# Designing a minibinder for an OsmC family peroxiredoxin

The target was an OsmC family peroxiredoxin from Chloroflexota.

Target sequence: MEDTTMRVTAKSLKNLQVEIQASNHKLLADEPLDAGGDDLGPAPYDLLLSALAACKVMTVHLYARRKQWPVETVTIRLDHQKVPASECEECQSPDNTKVDIITCEISFEGNLDEAQIKRLAEIADRCPVHRTLTSETVIRTTVI

Starting binder sequence: WTDEQIYEHVYRETEREYLGDIPWLVWFFALADGLDEEQQAQLYRELYAESLVLFRKAVEDRAAVRRAANAAAQ

All structures and binding effects described here were computed, not measured.

## Design 1

The binder received aspartate in place of Leu25, phenylalanine in place of Leu43 and alanine in place of Glu50. Leu25 had rested against target Arg126, Leu43 had grazed Arg131, and Glu50 had formed salt bridges with both arginines.

The result was a large predicted loss, with no reliable binding pose. Removing both nonpolar cover and charge pairing from Arg126 may have been responsible.

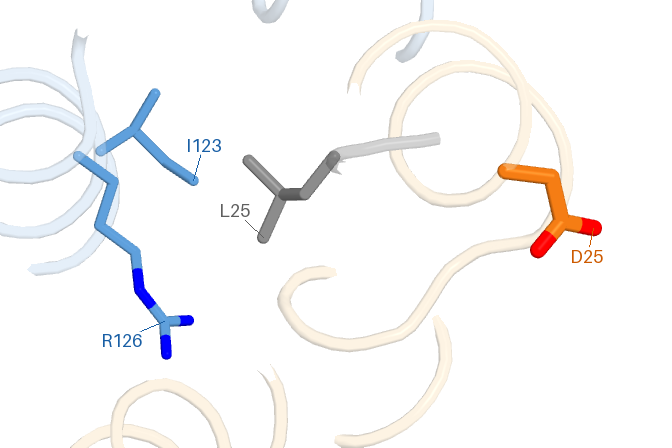
Aspartate in place of Leu25, overlaid on the earlier pose near target Ile123 and Arg126, with the old side chain gray, the new one orange and target residues blue. Throughout, dashed lines are the polar contacts of just the one model drawn; a bond that most other predictions lack is treated as absent in the text.

## Design 2

Alanine went in place of binder Tyr18, methionine in place of Phe28 and lysine in place of Leu54. Tyr18 had lain against target Arg119 and Glu122, hydrogen-bonding to the latter. Phe28 had touched target Thr59, Leu62 and Pro128, and Leu54 had touched Glu122.

A large predicted loss followed, and the binder could not be placed with confidence. Losing both rings probably removed too much packing surface.

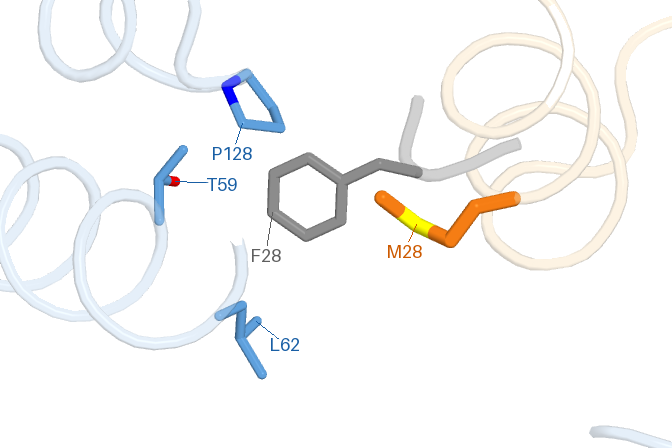
Methionine in place of Phe28, overlaid on the earlier pose beside target Thr59, Leu62 and Pro128.

## Design 3

This binder carried arginine in place of Tyr18 and glutamate in place of both Ala32 and Leu43. The old residues had met target Arg119 and Glu122, Pro128, and, faintly, Arg131, respectively.

The predicted loss was large, and the pose uncertain. The new arginine may have been repelled by target Arg119, while a glutamate would be poorly accommodated against nonpolar Pro128.

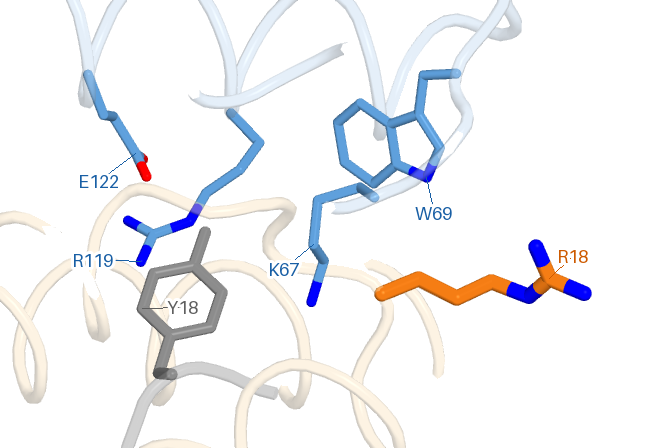
Arginine in place of Tyr18, overlaid on the earlier pose near target Lys67, Trp69, Arg119 and Glu122.

## Design 4

The only substitution was glutamine in place of Asp33, a residue on the binder's first helix with no persistent target contact.

It brought a predicted gain and became the running best. Gln33 leaned on target Pro128 and hydrogen-bonded to Thr132, while binder Asp21 added a salt bridge to target Arg66. A longer, neutral side chain probably suited this uncharged patch better.

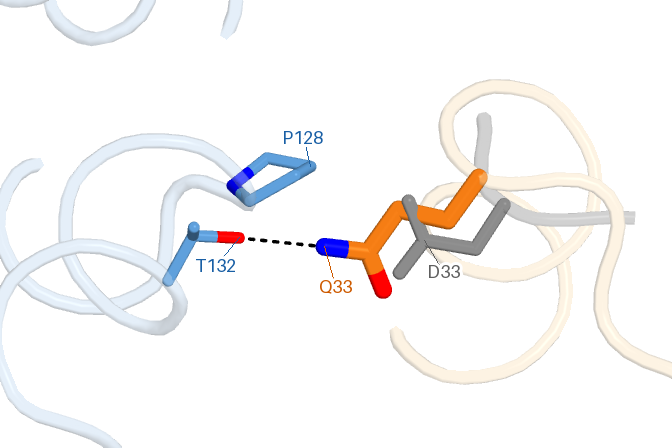
Glutamine in place of Asp33, with target Pro128 and Thr132.

## Design 5

Leucine was tried in place of binder Trp24, whose rings had lain against Leu62, Tyr63 and Arg66 on a target helix.

This alone caused a large predicted loss. Leu24 still touched Tyr63 and Arg66 but missed Leu62. Other contacts shifted too, including the loss of those from binder Asp21 to target Arg66 and from binder Phe28 to target Pro128. Leucine apparently lacked the broad face needed to seat the helix.

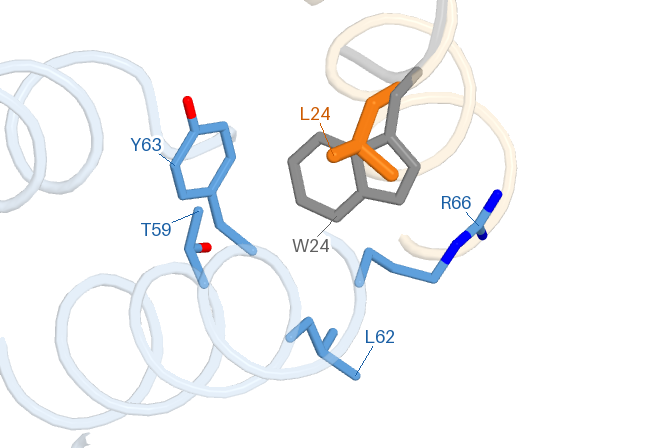
Leucine in place of Trp24, near target Thr59, Leu62, Tyr63 and Arg66.

## Design 6

The binder took tryptophan in place of Phe28, histidine in place of Phe29 and serine in place of Lys57. Phe28 had covered target Thr59, Leu62 and Pro128; Phe29 had touched Arg126, Cys127, Pro128 and Arg131; Lys57 had lacked a regular partner.

Together they gave a predicted gain, making this the running best. Trp28 kept the old packing and hydrogen-bonded to target Thr59. His29 hydrogen-bonded to the backbone of target Arg126 while lying against Pro128 and Arg131. Ser57 only brushed target Lys118, and binder Leu54 now met Arg126. Rings that both pack and hydrogen-bond plausibly helped, although no substitution was tested separately.

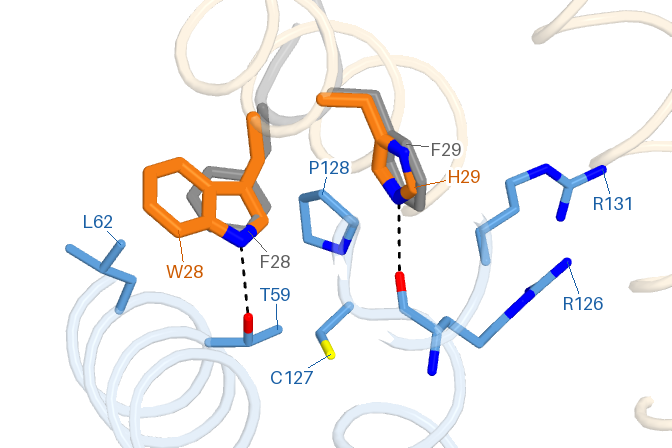
Histidine in place of Phe29 and tryptophan in place of Phe28, among target Thr59, Leu62, Arg126, Cys127, Pro128 and Arg131.

## Design 7

Glutamate went in place of both Tyr18 and Trp24 of the binder, with glutamine in place of Asp61. Tyr18 had engaged target Arg119 and Glu122, Trp24 had covered Leu62, Tyr63 and Arg66, and Asp61 had paired with Lys118.

No dependable pose emerged, and the predicted loss was large. Given design 5, removing the ring at position 24 may have been enough.

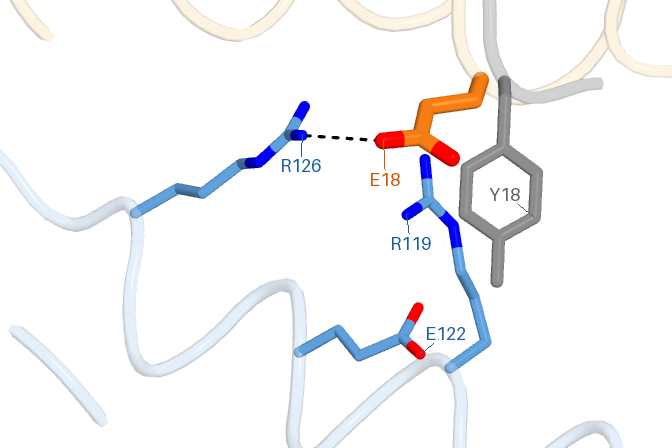
Glutamate in place of Tyr18, near target Arg119, Glu122 and Arg126.

## Design 8

Arginine was put in place of Glu50, which had reached from the binder's second helix to form salt bridges with target Arg126 and Arg131.

The charge reversal produced a large predicted loss. Arg50 found no lasting partner, binder His29 and Leu47 lost their hydrogen bonds involving target Arg126, and His29 left Arg131. The acid had probably held both arginines in position for its neighbors, which a positive charge could not do.

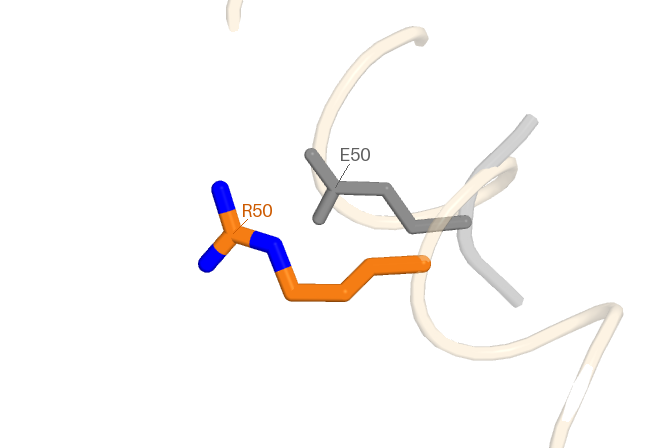
Arginine in place of Glu50, with the old binder overlaid on the new pose and no target residue close enough to draw.

## Design 9

The binder substitutions were leucine in place of Ile6 and aspartate in place of His9 on the first helix, and proline in place of Ala49 on the second. None of the old residues had consistently touched the target.

The model returned a large predicted loss and no credible pose. Contacts did not explain this, but proline lacks the backbone NH that a helix needs and may have distorted the fold.

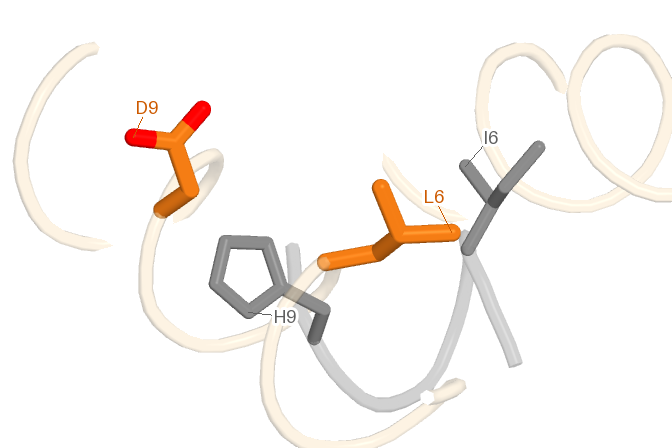
Leucine in place of Ile6 and aspartate in place of His9, overlaid on the earlier pose with no target residue close enough to draw.

## Design 10

Here the binder had aspartate in place of Glu17, tryptophan in place of Ser51 and tyrosine in place of Arg62. Glu17 had formed a salt bridge with target Arg119, Ser51 had hydrogen-bonded to Arg126, and Arg62 had skimmed Ala115 and Arg119.

The combination led to a large predicted loss. Asp17 touched Arg119 and made a backbone hydrogen bond but no salt bridge, while Trp51 and Tyr62 held no stable contacts. Binder Leu47 and Leu54 lost target Arg126, and Tyr18 stopped packing against Glu122. Tryptophan may have been too bulky for the serine's space.

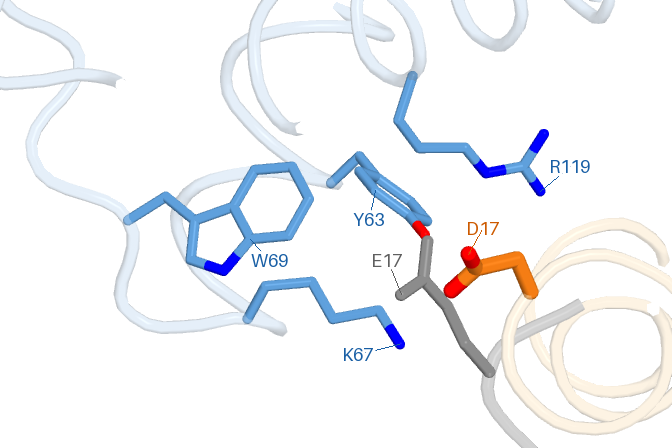
Aspartate in place of Glu17, near target Tyr63, Lys67, Trp69 and Arg119.

## Design 11

Arginine went in place of Glu15, a first-helix binder residue without a consistent target partner.

Predicted binding was essentially unchanged, and design 6 remained the running best. Arg15 also stayed clear of the target, which probably explained why reversing this charge mattered so little.

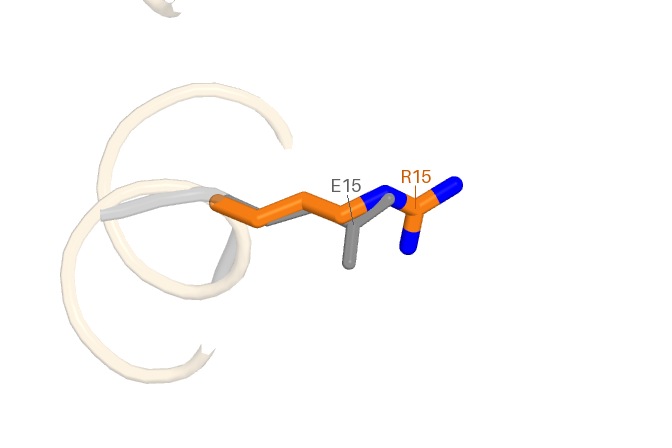
Arginine in place of Glu15, with no target residue close enough to draw.

## Design 12

The binder carried phenylalanine in place of Trp24, the residue covering target Leu62, Tyr63 and Arg66.

The prediction hardly moved, so the tryptophan stayed. Phe24 preserved all those contacts, including the one with Leu62 that leucine had missed. This suggested that the site needed an aromatic face, but not specifically tryptophan.

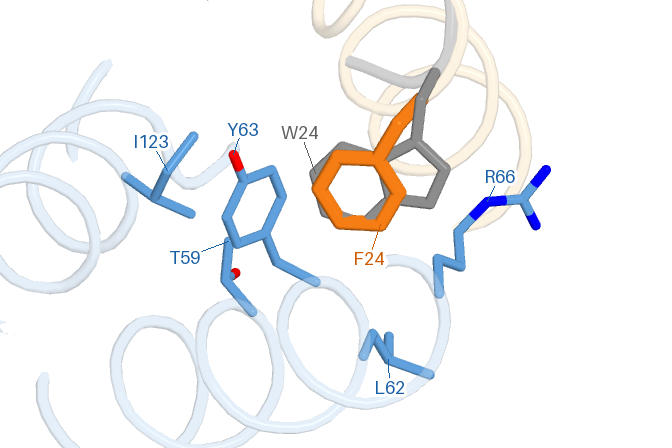
Phenylalanine in place of Trp24, beside target Thr59, Leu62, Tyr63, Arg66 and Ile123.

## Design 13

Methionine went in place of binder Glu17, tyrosine in place of Leu43 and phenylalanine in place of Leu47. Glu17 had paired with target Arg119, Leu43 had rested on Arg131, and Leu47 had shared a backbone hydrogen bond with Arg126.

These substitutions gave a predicted loss. Met17 lay against Arg119, Tyr43 against Arg131, and Phe47 against Arg126 and Arg131. Packing apparently failed to make up for the missing salt bridge and hydrogen bond.

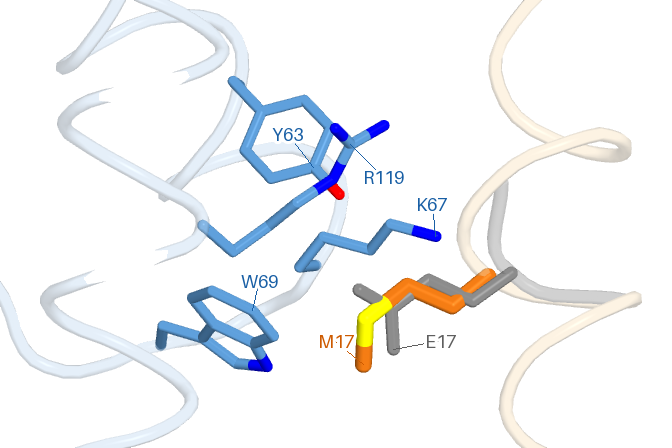
Methionine in place of Glu17, near target Tyr63, Lys67, Trp69 and Arg119.

## Design 14

Tyrosine was tried in place of binder Gln33, which in the running best only lightly touched target Pro128 and Thr132.

There was no clear predicted gain or loss, and glutamine was retained. Tyr33 packed against Pro128 and hydrogen-bonded to its backbone and to Thr132. The added contacts brought no evident benefit, perhaps because hydrogen bonds at an exposed edge compete with water.

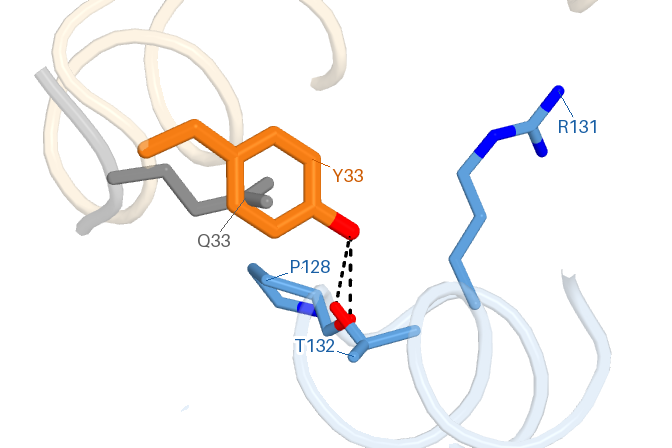
Tyrosine in place of Gln33, with target Pro128, Arg131 and Thr132.

## Design 15

The binder's second helix received methionine in place of Leu47, phenylalanine in place of Glu50 and tyrosine in place of Asp61. Leu47 had made a backbone hydrogen bond with target Arg126, Glu50 had paired with Arg126 and Arg131, and Asp61 with Lys118.

The predicted loss was large, leaving the binder without a well-defined placement. Removing the acids that balanced these positive residues was the likely cause, consistent with design 8.

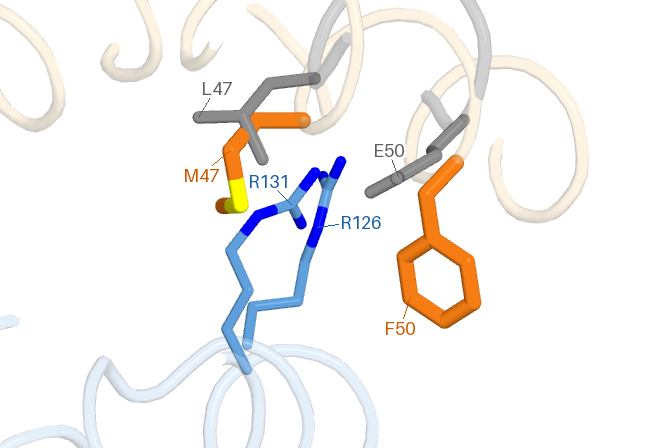
Phenylalanine in place of Glu50 and methionine in place of Leu47, overlaid on the earlier pose near target Arg126 and Arg131.

## Design 16

Lysine went in place of binder Tyr18, phenylalanine in place of Ala32 and glutamine in place of Leu54. The old residues had packed against target Arg119 and Glu122, Pro128, and Arg126, respectively.

A large predicted loss resulted. Lys18 sat near the like charge of target Arg119, and Gln54 lost contact. Phe32 reached target Cys55, Pro128 and Val129, and binder Gln33 hydrogen-bonded to Thr132, but binder Leu47 and Ser51 lost their bonds to Arg126, as did Asp61 to Lys118. Repulsion, added bulk or both may have shifted the second helix.

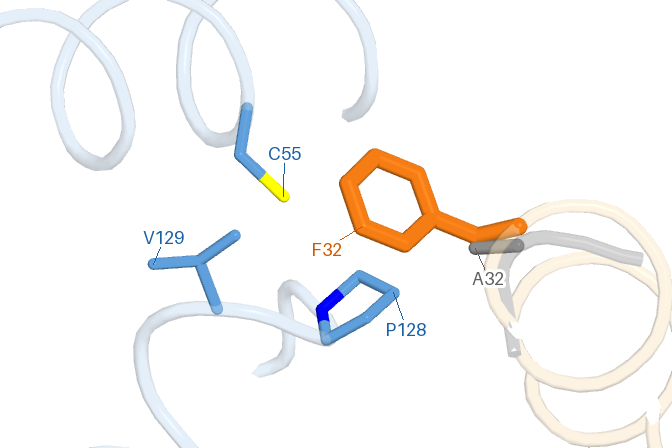
Phenylalanine in place of Ala32, beside target Cys55, Pro128 and Val129.

## The best design and what the predictions favor

Design 6 was the best overall, with a large predicted gain over the start and a confidently modelled interface. It carried Trp28, His29, Gln33 and Ser57.

Final binder sequence: WTDEQIYEHVYRETEREYLGDIPWLVWWHALAQGLDEEQQAQLYRELYAESLVLFRSAVEDRAAVRRAANAAAQ

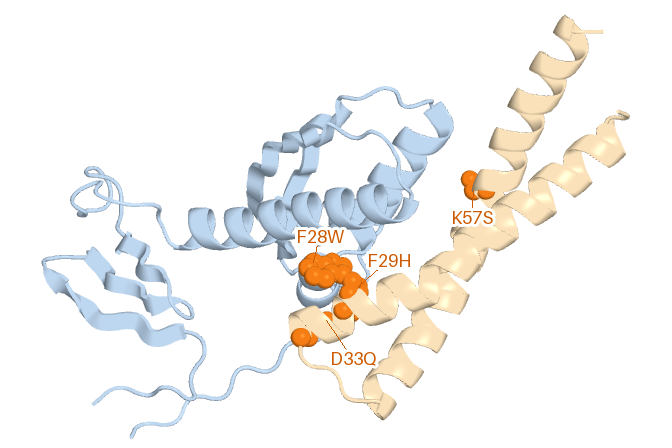
The whole final complex, with the target pale blue, the binder pale orange and side chains that differ from the start as orange spheres.

On the binder's first helix, the predictions favored tryptophan or phenylalanine at position 24, over target Leu62, Tyr63 and Arg66. Trp28 and His29, tested only as part of a group, combined packing around target Pro128 with hydrogen bonds. Position 33 accepted neutral glutamine or tyrosine. Every design replacing Tyr18 or Ala32 fared poorly, though always with other substitutions present.

The predictions also favored acids facing the target's positive residues. Binder Glu50, between target Arg126 and Arg131, had the clearest support, while Leu25, Leu47, Ser51 and Leu54 surrounded Arg126. In the final model, binder Glu17 paired with target Arg119, Asp21 with Arg66, Lys67 and Arg119, Glu46 with Arg131, and Asp61 with Lys118.

The clearest things to avoid were a nonaromatic residue at binder position 24 and a positive charge at 50. With less certainty, the predictions argued against a positive charge at 18, bulk at 32 or 51, and proline within a helix.